# Shaping a minibinder against NrdI

The binder covered a surface of Erysipelotrichaceae NrdI where loops meet helices, and where hydrophobic side chains lie among polar and charged ones. All structures and binding outcomes here were predicted computationally; none came from an experiment.

Target sequence: MKLVYASRTGNVEKLVNRLNADNVLKITTGEETVDEPVLLITYTDGVGQLPAIVAAFVEKNRPYVKAAAVSGNKERHPNTFGFAANVLKDTYQVPVLTIFNKDGDEETDAVIRNALNA

Starting binder: SPLTPEEAREEERIAAIYNGPLRIIRLARRAREEAAARGGEPDPRLERIKEAMIALIRLMIKLLSQPGEE

This is the structural model for those sequences.
Amino acid sequence: MKLVYASRTGNVEKLVNRLNADNVLKITTGEETVDEPVLLITYTDGVGQLPAIVAAFVEKNRPYVKAAAVSGNKERHPNTFGFAANVLKDTYQVPVLTIFNKDGDEETDAVIRNALNA
Amino acid sequence: SPLTPEEAREEERIAAIYNGPLRIIRLARRAREEAAARGGEPDPRLERIKEAMIALIRLMIKLLSQPGEE
Repeated sequence: MKLVYASRTGNVEKLVNRLNADNVLKITTGEETVDEPVLLITYTDGVGQLPAIVAAFVEKNRPYVKAAAVSGNKERHPNTFGFAANVLKDTYQVPVLTIFNKDGDEETDAVIRNALNA
Repeated sequence: SPLTPEEAREEERIAAIYNGPLRIIRLARRAREEAAARGGEPDPRLERIKEAMIALIRLMIKLLSQPGEE
């Protein structure tokens, strides 16, 4: 599965670098296209919102977006932590595998690795 | 760094605005599932409302996101 990610402050990028995956695409505009199954990893913006470039990517490539993982900041946004996951599930019908804090941990890495290899 | 109290109140307000349309989408999808379980068709009014709420979410993402953030 292709790993597609967005990162603003480097948290998601740290996670992606730890995974050392071979087939990776970074979202920078939202106009990127794919032609194979995608595992999406996104940051959250402001109030835990799904970033506009990520929403654009999902809308453009919806048939290929099989699952997502969502980064948030539980300390800064306790009331809206994981809110972008609700948008992905309810608006775009993208399953969310995990919601993780900042750059995640070993459990986060394991969940994502298992999904990539499934 | 932590949000100011004013920033935190604004974030809660924006999240609450999103939660309304998202709840309506979930309810419409449950109603569709329930109709299908009875061998029926979804209520076209609820489907139209769901589509309007999805369009509203798309608009809110555009309006509430700051252009140029990387």

The 70-residue binder used two helices. The first ran from target Val47 and His77 past Phe83 and Val87 to Asp90, while the second faced target Thr91, Glu59, Ala55 and Ala52. Each trial mutated the incumbent, the best binder so far, and was compared with it. Mutations were carried forward only when predicted affinity rose.

## Trial 1

Glu69Asp left predicted affinity essentially unchanged. In the binder's tail, Glu69 had only grazed target Arg8. The shorter aspartate lay near the like charge of target Asp45, at no evident cost.

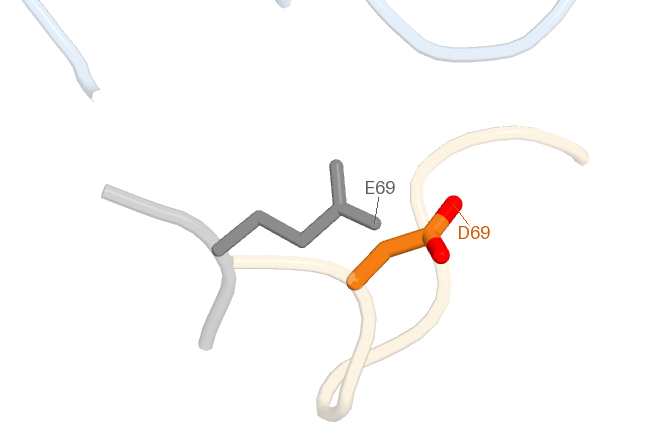
Glu69Asp, with the old binder overlaid on the new pose: old side chain gray, new orange, and target residues (blue in other close-ups) too distant to appear. These views use one predicted model apiece and draw its polar contacts as dashes; some don't hold up in repeat predictions, and the text doesn't count them.

## Trial 2

With Glu11Tyr, Leu22Val and Ile25Arg, predicted affinity fell sharply. Along the first helix, Glu11 had hydrogen-bonded to target His77, Leu22 had rested against target Phe83 and Val87, and Ile25 against target Asp90. The variant could not be placed reliably, so its contacts were unknown.

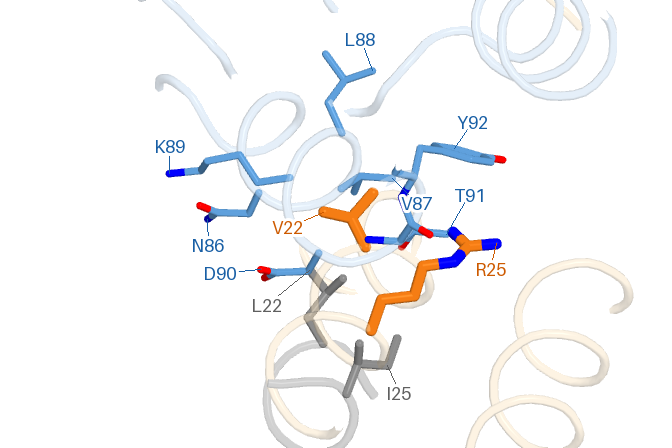
Leu22Val and Ile25Arg, overlaid on the earlier pose near target Val87 and Asp90.

## Trial 3

Arg26His, Arg29Lys and Glu69Ala lowered predicted affinity. Both first-helix arginines had held target Asp90, Arg26 by a salt bridge and Arg29 through the aspartate's backbone. Histidine, short and mostly neutral, would probably replace that bridge poorly, although the new pose was uncertain.

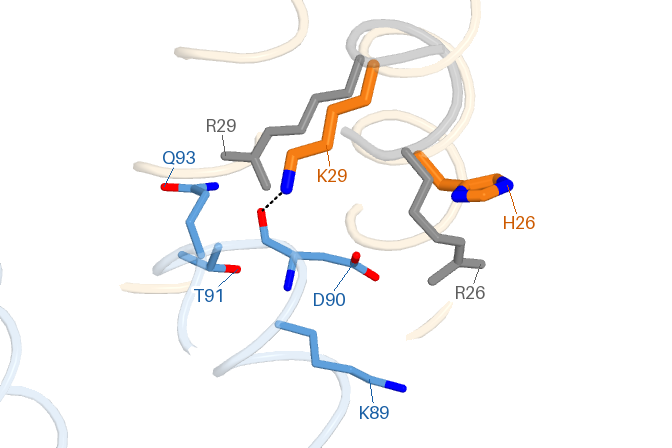
Arg29Lys and Arg26His beside target Asp90 and Gln93.

## Trial 4

Glu11Trp, Leu22Val and Glu69His brought a large fall in predicted affinity. No dependable pose emerged. Tryptophan lacks the carboxylate suited to target His77, and valine may reach target Phe83 and Val87 less well than leucine, but neither effect was isolated.

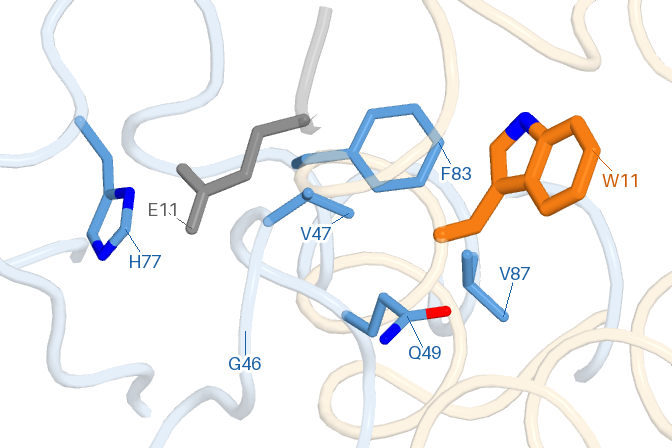
Glu11Trp, superimposed on the earlier pose near target Val47 and His77.

## Trial 5

After Ile14Thr, Arg29Lys and Glu69Thr, predicted affinity fell. Binder Ile14 had made a hydrophobic contact with target Val47, which the smaller, polar threonine might weaken. Lysine also offers target Asp90 fewer hydrogen-bonding options than arginine. Without a trustworthy pose, both explanations remained tentative.

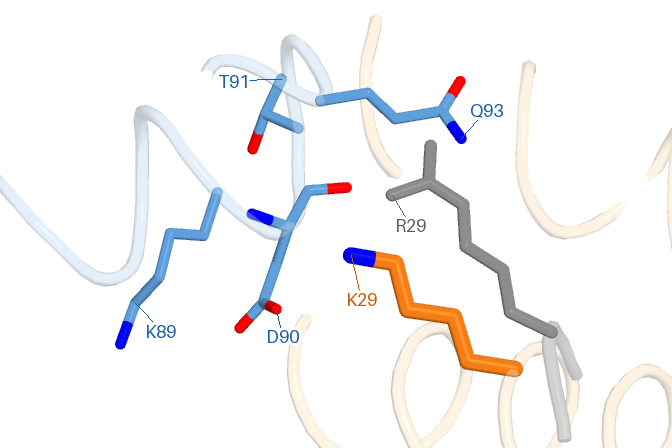
Arg29Lys, overlaid on the earlier pose beside target Asp90 and Gln93.

## Trial 6

Glu11Phe, Leu22Asn and Glu70Trp sent predicted affinity steeply down. The binder's placement was unresolved, but phenylalanine cannot keep the hydrogen bond to target His77, and polar asparagine seems ill suited to target Phe83 and Val87. The terminal Glu70 had only brushed target Ser7, Arg8 and Tyr43.

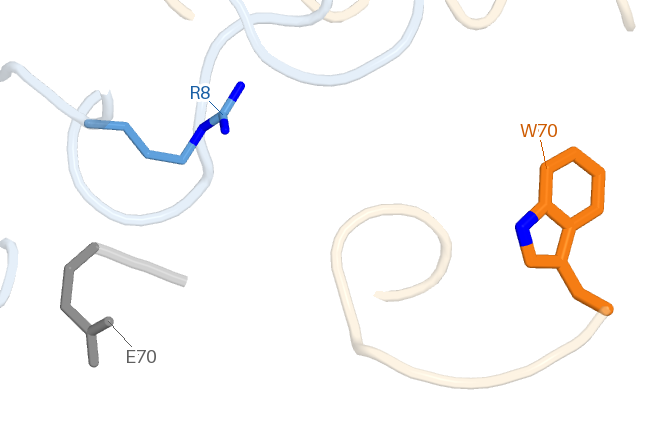
Glu70Trp, superimposed on the earlier pose near target Arg8.

## Trial 7

Leu64Phe raised predicted affinity, giving a new incumbent. Near the end of the second helix, leucine and phenylalanine alike made only glancing contact with target Gln49. The gain belonged to this single mutation, but the contacts did not explain it.

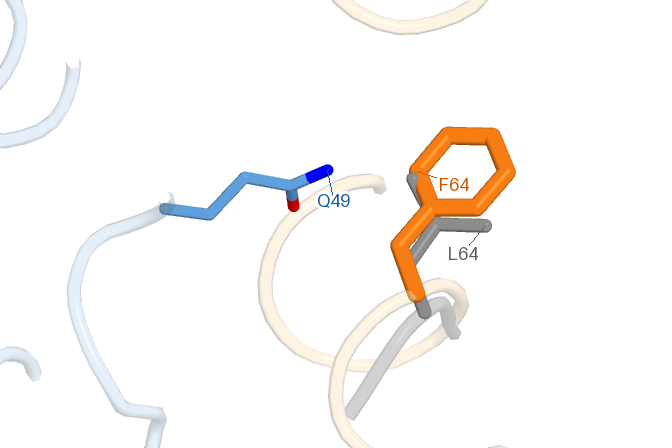
Leu64Phe beside target Gln49.

## Trial 8

With Ala8Arg, predicted affinity held about level, and the incumbent stayed. Ala8, early in the first helix, had no consistent partner. Arginine just reached target Arg76 and Pro78, while binder Leu22 lost its contact with target Asn86.

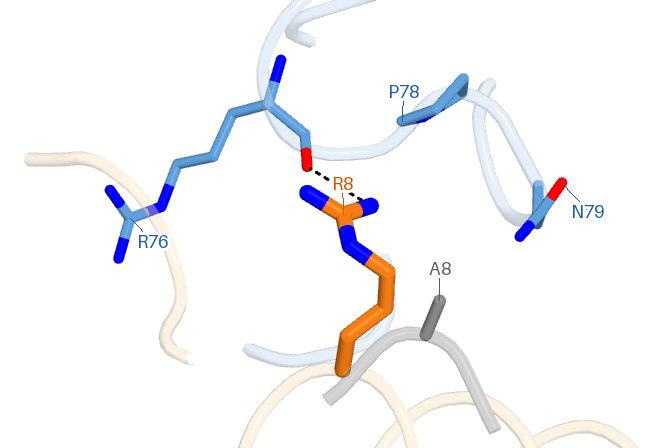
Ala8Arg near target Arg76, Pro78 and Asn79.

## Trial 9

Ala15Arg, Tyr18Trp and Ile61Pro cut predicted affinity greatly. Binder Tyr18 had hydrogen-bonded to target Gln49, Ala15 had skimmed target Thr80 and Phe83, and Ile61 had covered target Ala52 and Ala55. Proline lacks a backbone amide hydrogen and may have disrupted the second helix, though no reliable pose showed this.

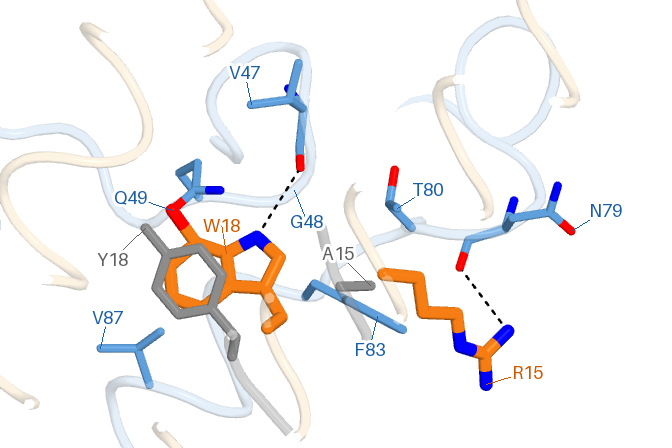
Tyr18Trp and Ala15Arg near target Gln49, Thr80 and Phe83.

## Trial 10

Glu11Asp, Glu12Tyr and Arg29Thr produced a fall in predicted affinity. Binder Glu11 had hydrogen-bonded to target His77 and Thr80, and Arg29 to the target backbone at Asp90 and Thr91, whereas Glu12 was scarcely engaged. The shorter replacements at 11 and 29 perhaps could not span those gaps; the new geometry was uncertain.

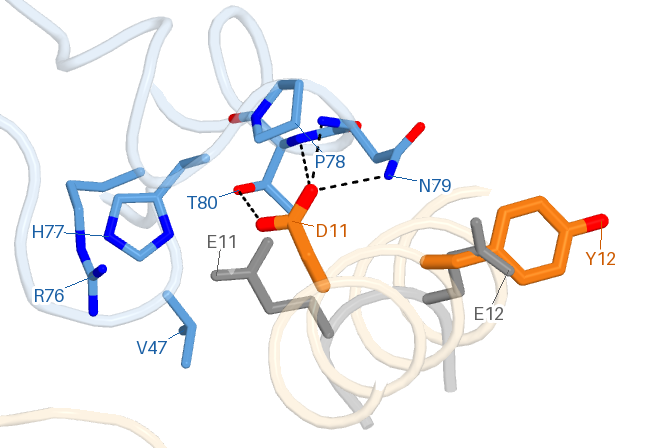
Glu11Asp and Glu12Tyr near target His77, Asn79 and Thr80.

## Trial 11

With Leu22Glu, Arg29Lys and Arg58Glu, predicted affinity fell heavily. Leu22 had leaned on target Asn86 and Val87, and second-helix Arg58 had paired with target Glu59. The variant had no clear pose, but a charge beside valine and an acid facing another acid were both plausible penalties.

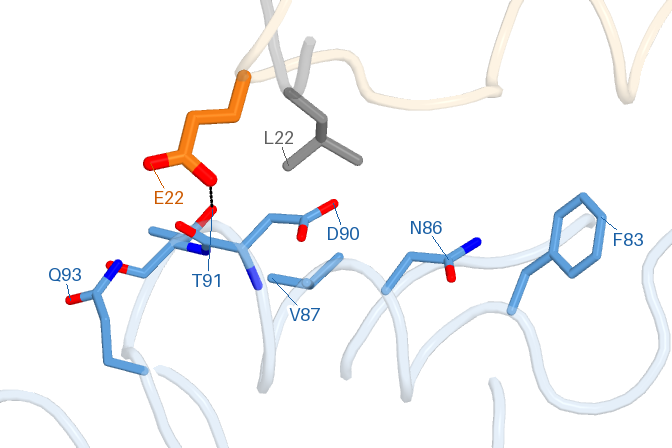
Leu22Glu among target Phe83, Asn86, Val87 and Asp90.

## Trial 12

Glu12Asn, Ile57Ser and Ser65Gln lifted predicted affinity, and all three entered the incumbent. On the second helix, Ser57 kept isoleucine's contact with target Thr91 and added a hydrogen bond, as a small hydroxyl side chain can. Gln65 settled against target Ala52, which serine had only brushed, while position 12 still grazed target Asn79.

Elsewhere, binder Tyr18 switched its hydrogen bond from target Gln49 to the Leu50 backbone, binder Asn19 gained one to target Asn86, and binder Leu3 left target Arg76. No single mutation could be credited.

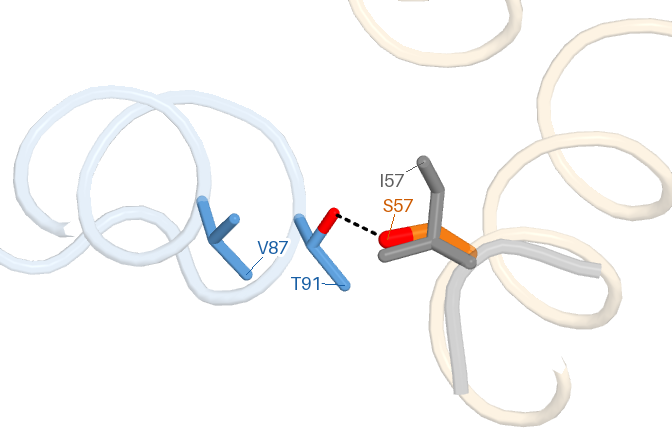
Ile57Ser beside target Val87 and Thr91.

## Trial 13

After Ala8Arg, Tyr18Ser and Glu70Pro, predicted affinity dropped steeply. Tyr18 had lain against target Gln49 and Val87 and bonded to the Leu50 backbone, while the other two positions had little contact. With the variant's placement uncertain, the loss could not be traced to one mutation.

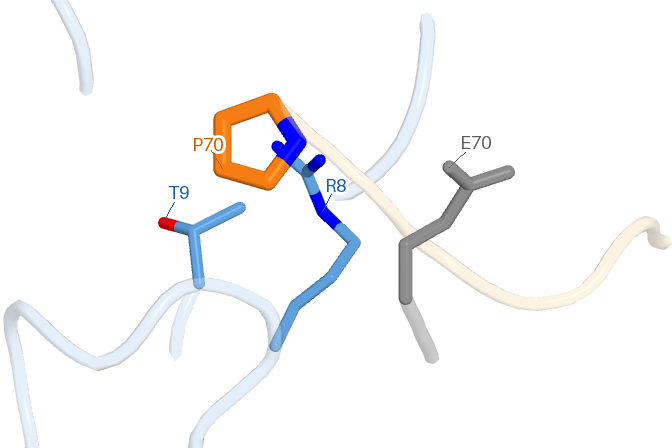
Glu70Pro, overlaid on the earlier pose near target Arg8 and Thr9.

## Trial 14

Leu22Ala, Arg26Tyr and Arg58Ala caused a large fall in predicted affinity. Although the pose was unresolved, neither arginine's replacement could keep its salt bridge, to target Asp90 or Glu59. Alanine at 22 would probably also cover less of target Asn86, Val87 and Asp90.

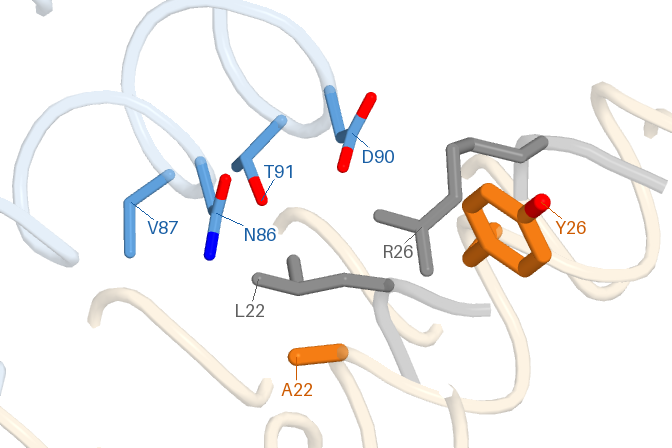
Leu22Ala and Arg26Tyr, superimposed on the earlier pose near target Val87 and Asp90.

## Trial 15

Ser57Glu, Gln66Arg and Glu69Gln sharply reduced predicted affinity. Glu57 still touched target Thr91, but without serine's hydrogen bond. In the tail, position 66 moved from target Asp45 and Gly46 to Val47, and neutral Gln69 only skimmed target Arg8, where glutamate had rested. Binder Asn19 also lost its bond to target Asn86, so several losses may have combined.

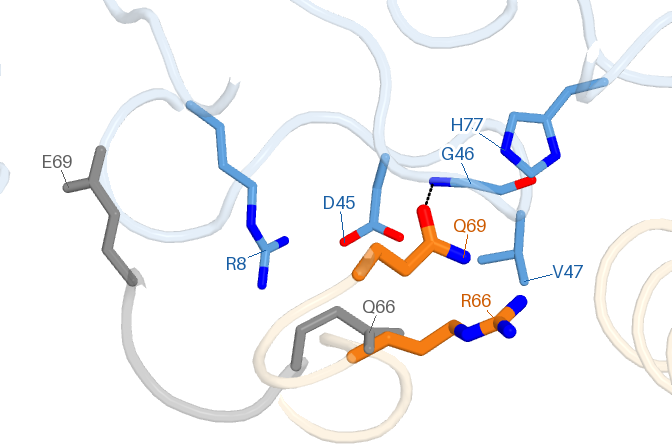
Glu69Gln and Gln66Arg near target Arg8, Asp45 and Val47, with the old binder overlaid on the new pose.

## Trial 16

With Tyr18Ser, Lys50Glu and Met53Gly, predicted affinity rose, and this variant became the incumbent. Ser18 traded tyrosine's packing and backbone bond for a hydrogen bond to target Gln49. Positions 50 and 53 had no lasting target contact before or after.

Binder Leu3 regained target Arg76, and binder Gln65 bonded to the target's Ala52 backbone, while binder Asn19 lost its bond to target Asn86 and binder Phe64 its hold on target Gln49. Tyr18Ser had also appeared in trial 13, so the accompanying mutations evidently mattered.

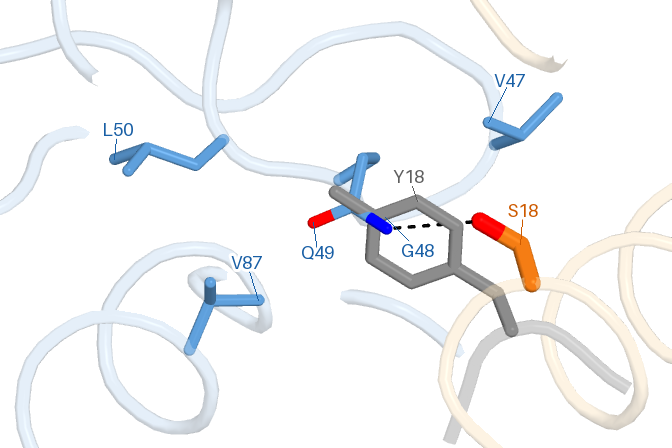
Tyr18Ser near target Gln49, Leu50 and Val87.

## Trial 17

Pro2Arg, Ile61His and Glu70Asn drove predicted affinity far down. Pro2 had been peripheral, but Ile61 had nestled among target Gln49, Ala52, Ala55, Val87 and Tyr92, a largely hydrophobic patch that histidine may suit poorly. Glu70 had hydrogen-bonded to the target backbone at Arg8 and Thr9. The new contacts could not be established.

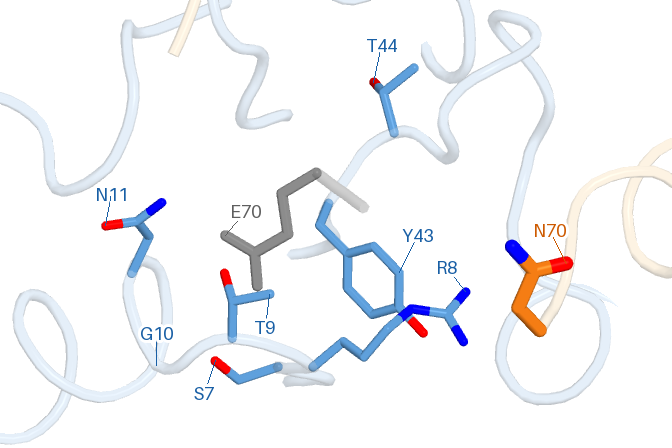
Glu70Asn, overlaid on the earlier pose near target Arg8, Thr9, Asn11 and Tyr43.

## Trial 18

Following Arg26Lys, Met60Glu and Glu70Trp, predicted affinity fell sharply. Lys26 preserved the salt bridge to target Asp90, but Trp70 lost glutamate's grip on the target's Arg8 loop, and position 60 no longer grazed target Gln49. The binder shifted: its Glu11 gained packing against target Thr80, but Ser18 lost its bond to target Gln49 and Ile61 left target Val87. Releasing the tail plausibly contributed.

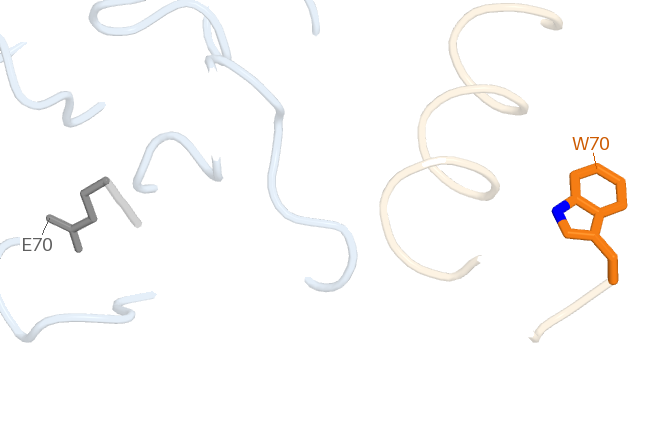
Glu70Trp, with the old binder overlaid on the new pose and no target residue near enough to draw.

## What this target wants from a binder

The best design came from trial 16, with predicted affinity far above the start. It carried Glu12Asn, Tyr18Ser, Lys50Glu, Met53Gly, Ile57Ser, Leu64Phe and Ser65Gln.

Final binder: SPLTPEEAREENRIAAISNGPLRIIRLARRAREEAAARGGEPDPRLERIEEAGIALSRLMIKLFQQPGEE

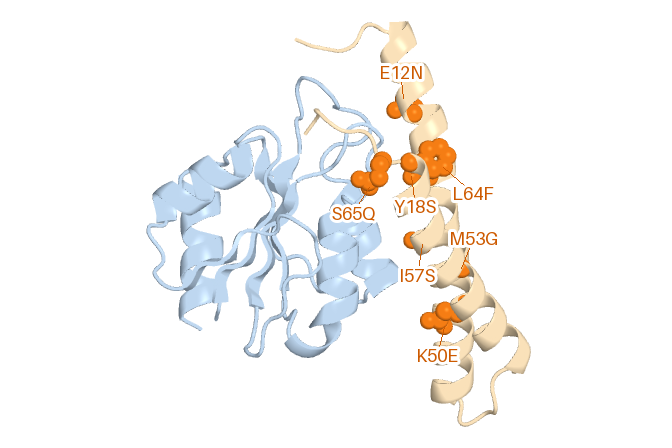
The final complex, with the target pale blue, the binder pale orange and mutated side chains as orange spheres.

The predictions favored aliphatic side chains at binder positions 22 and 61, against target Val87 and its neighbours. Around them, they favored arginines at 26 and 29 for target Asp90 and at 58 for target Glu59, with glutamates at 11 for target His77 and Thr80 and at 70 for the target's Arg8–Thr9 backbone. Binder Ser18, Ser57 and Gln65 supplied hydrogen bonds to target Gln49, Thr91 and Ala52. Only Phe64 was shown to help on its own.

The predictions disfavored variants that shrank Leu22 or made it polar, put proline or histidine at 61, removed the arginine salt bridges, or replaced Glu11 or Glu70. Because those mutations always came in groups, their individual costs remained inferences.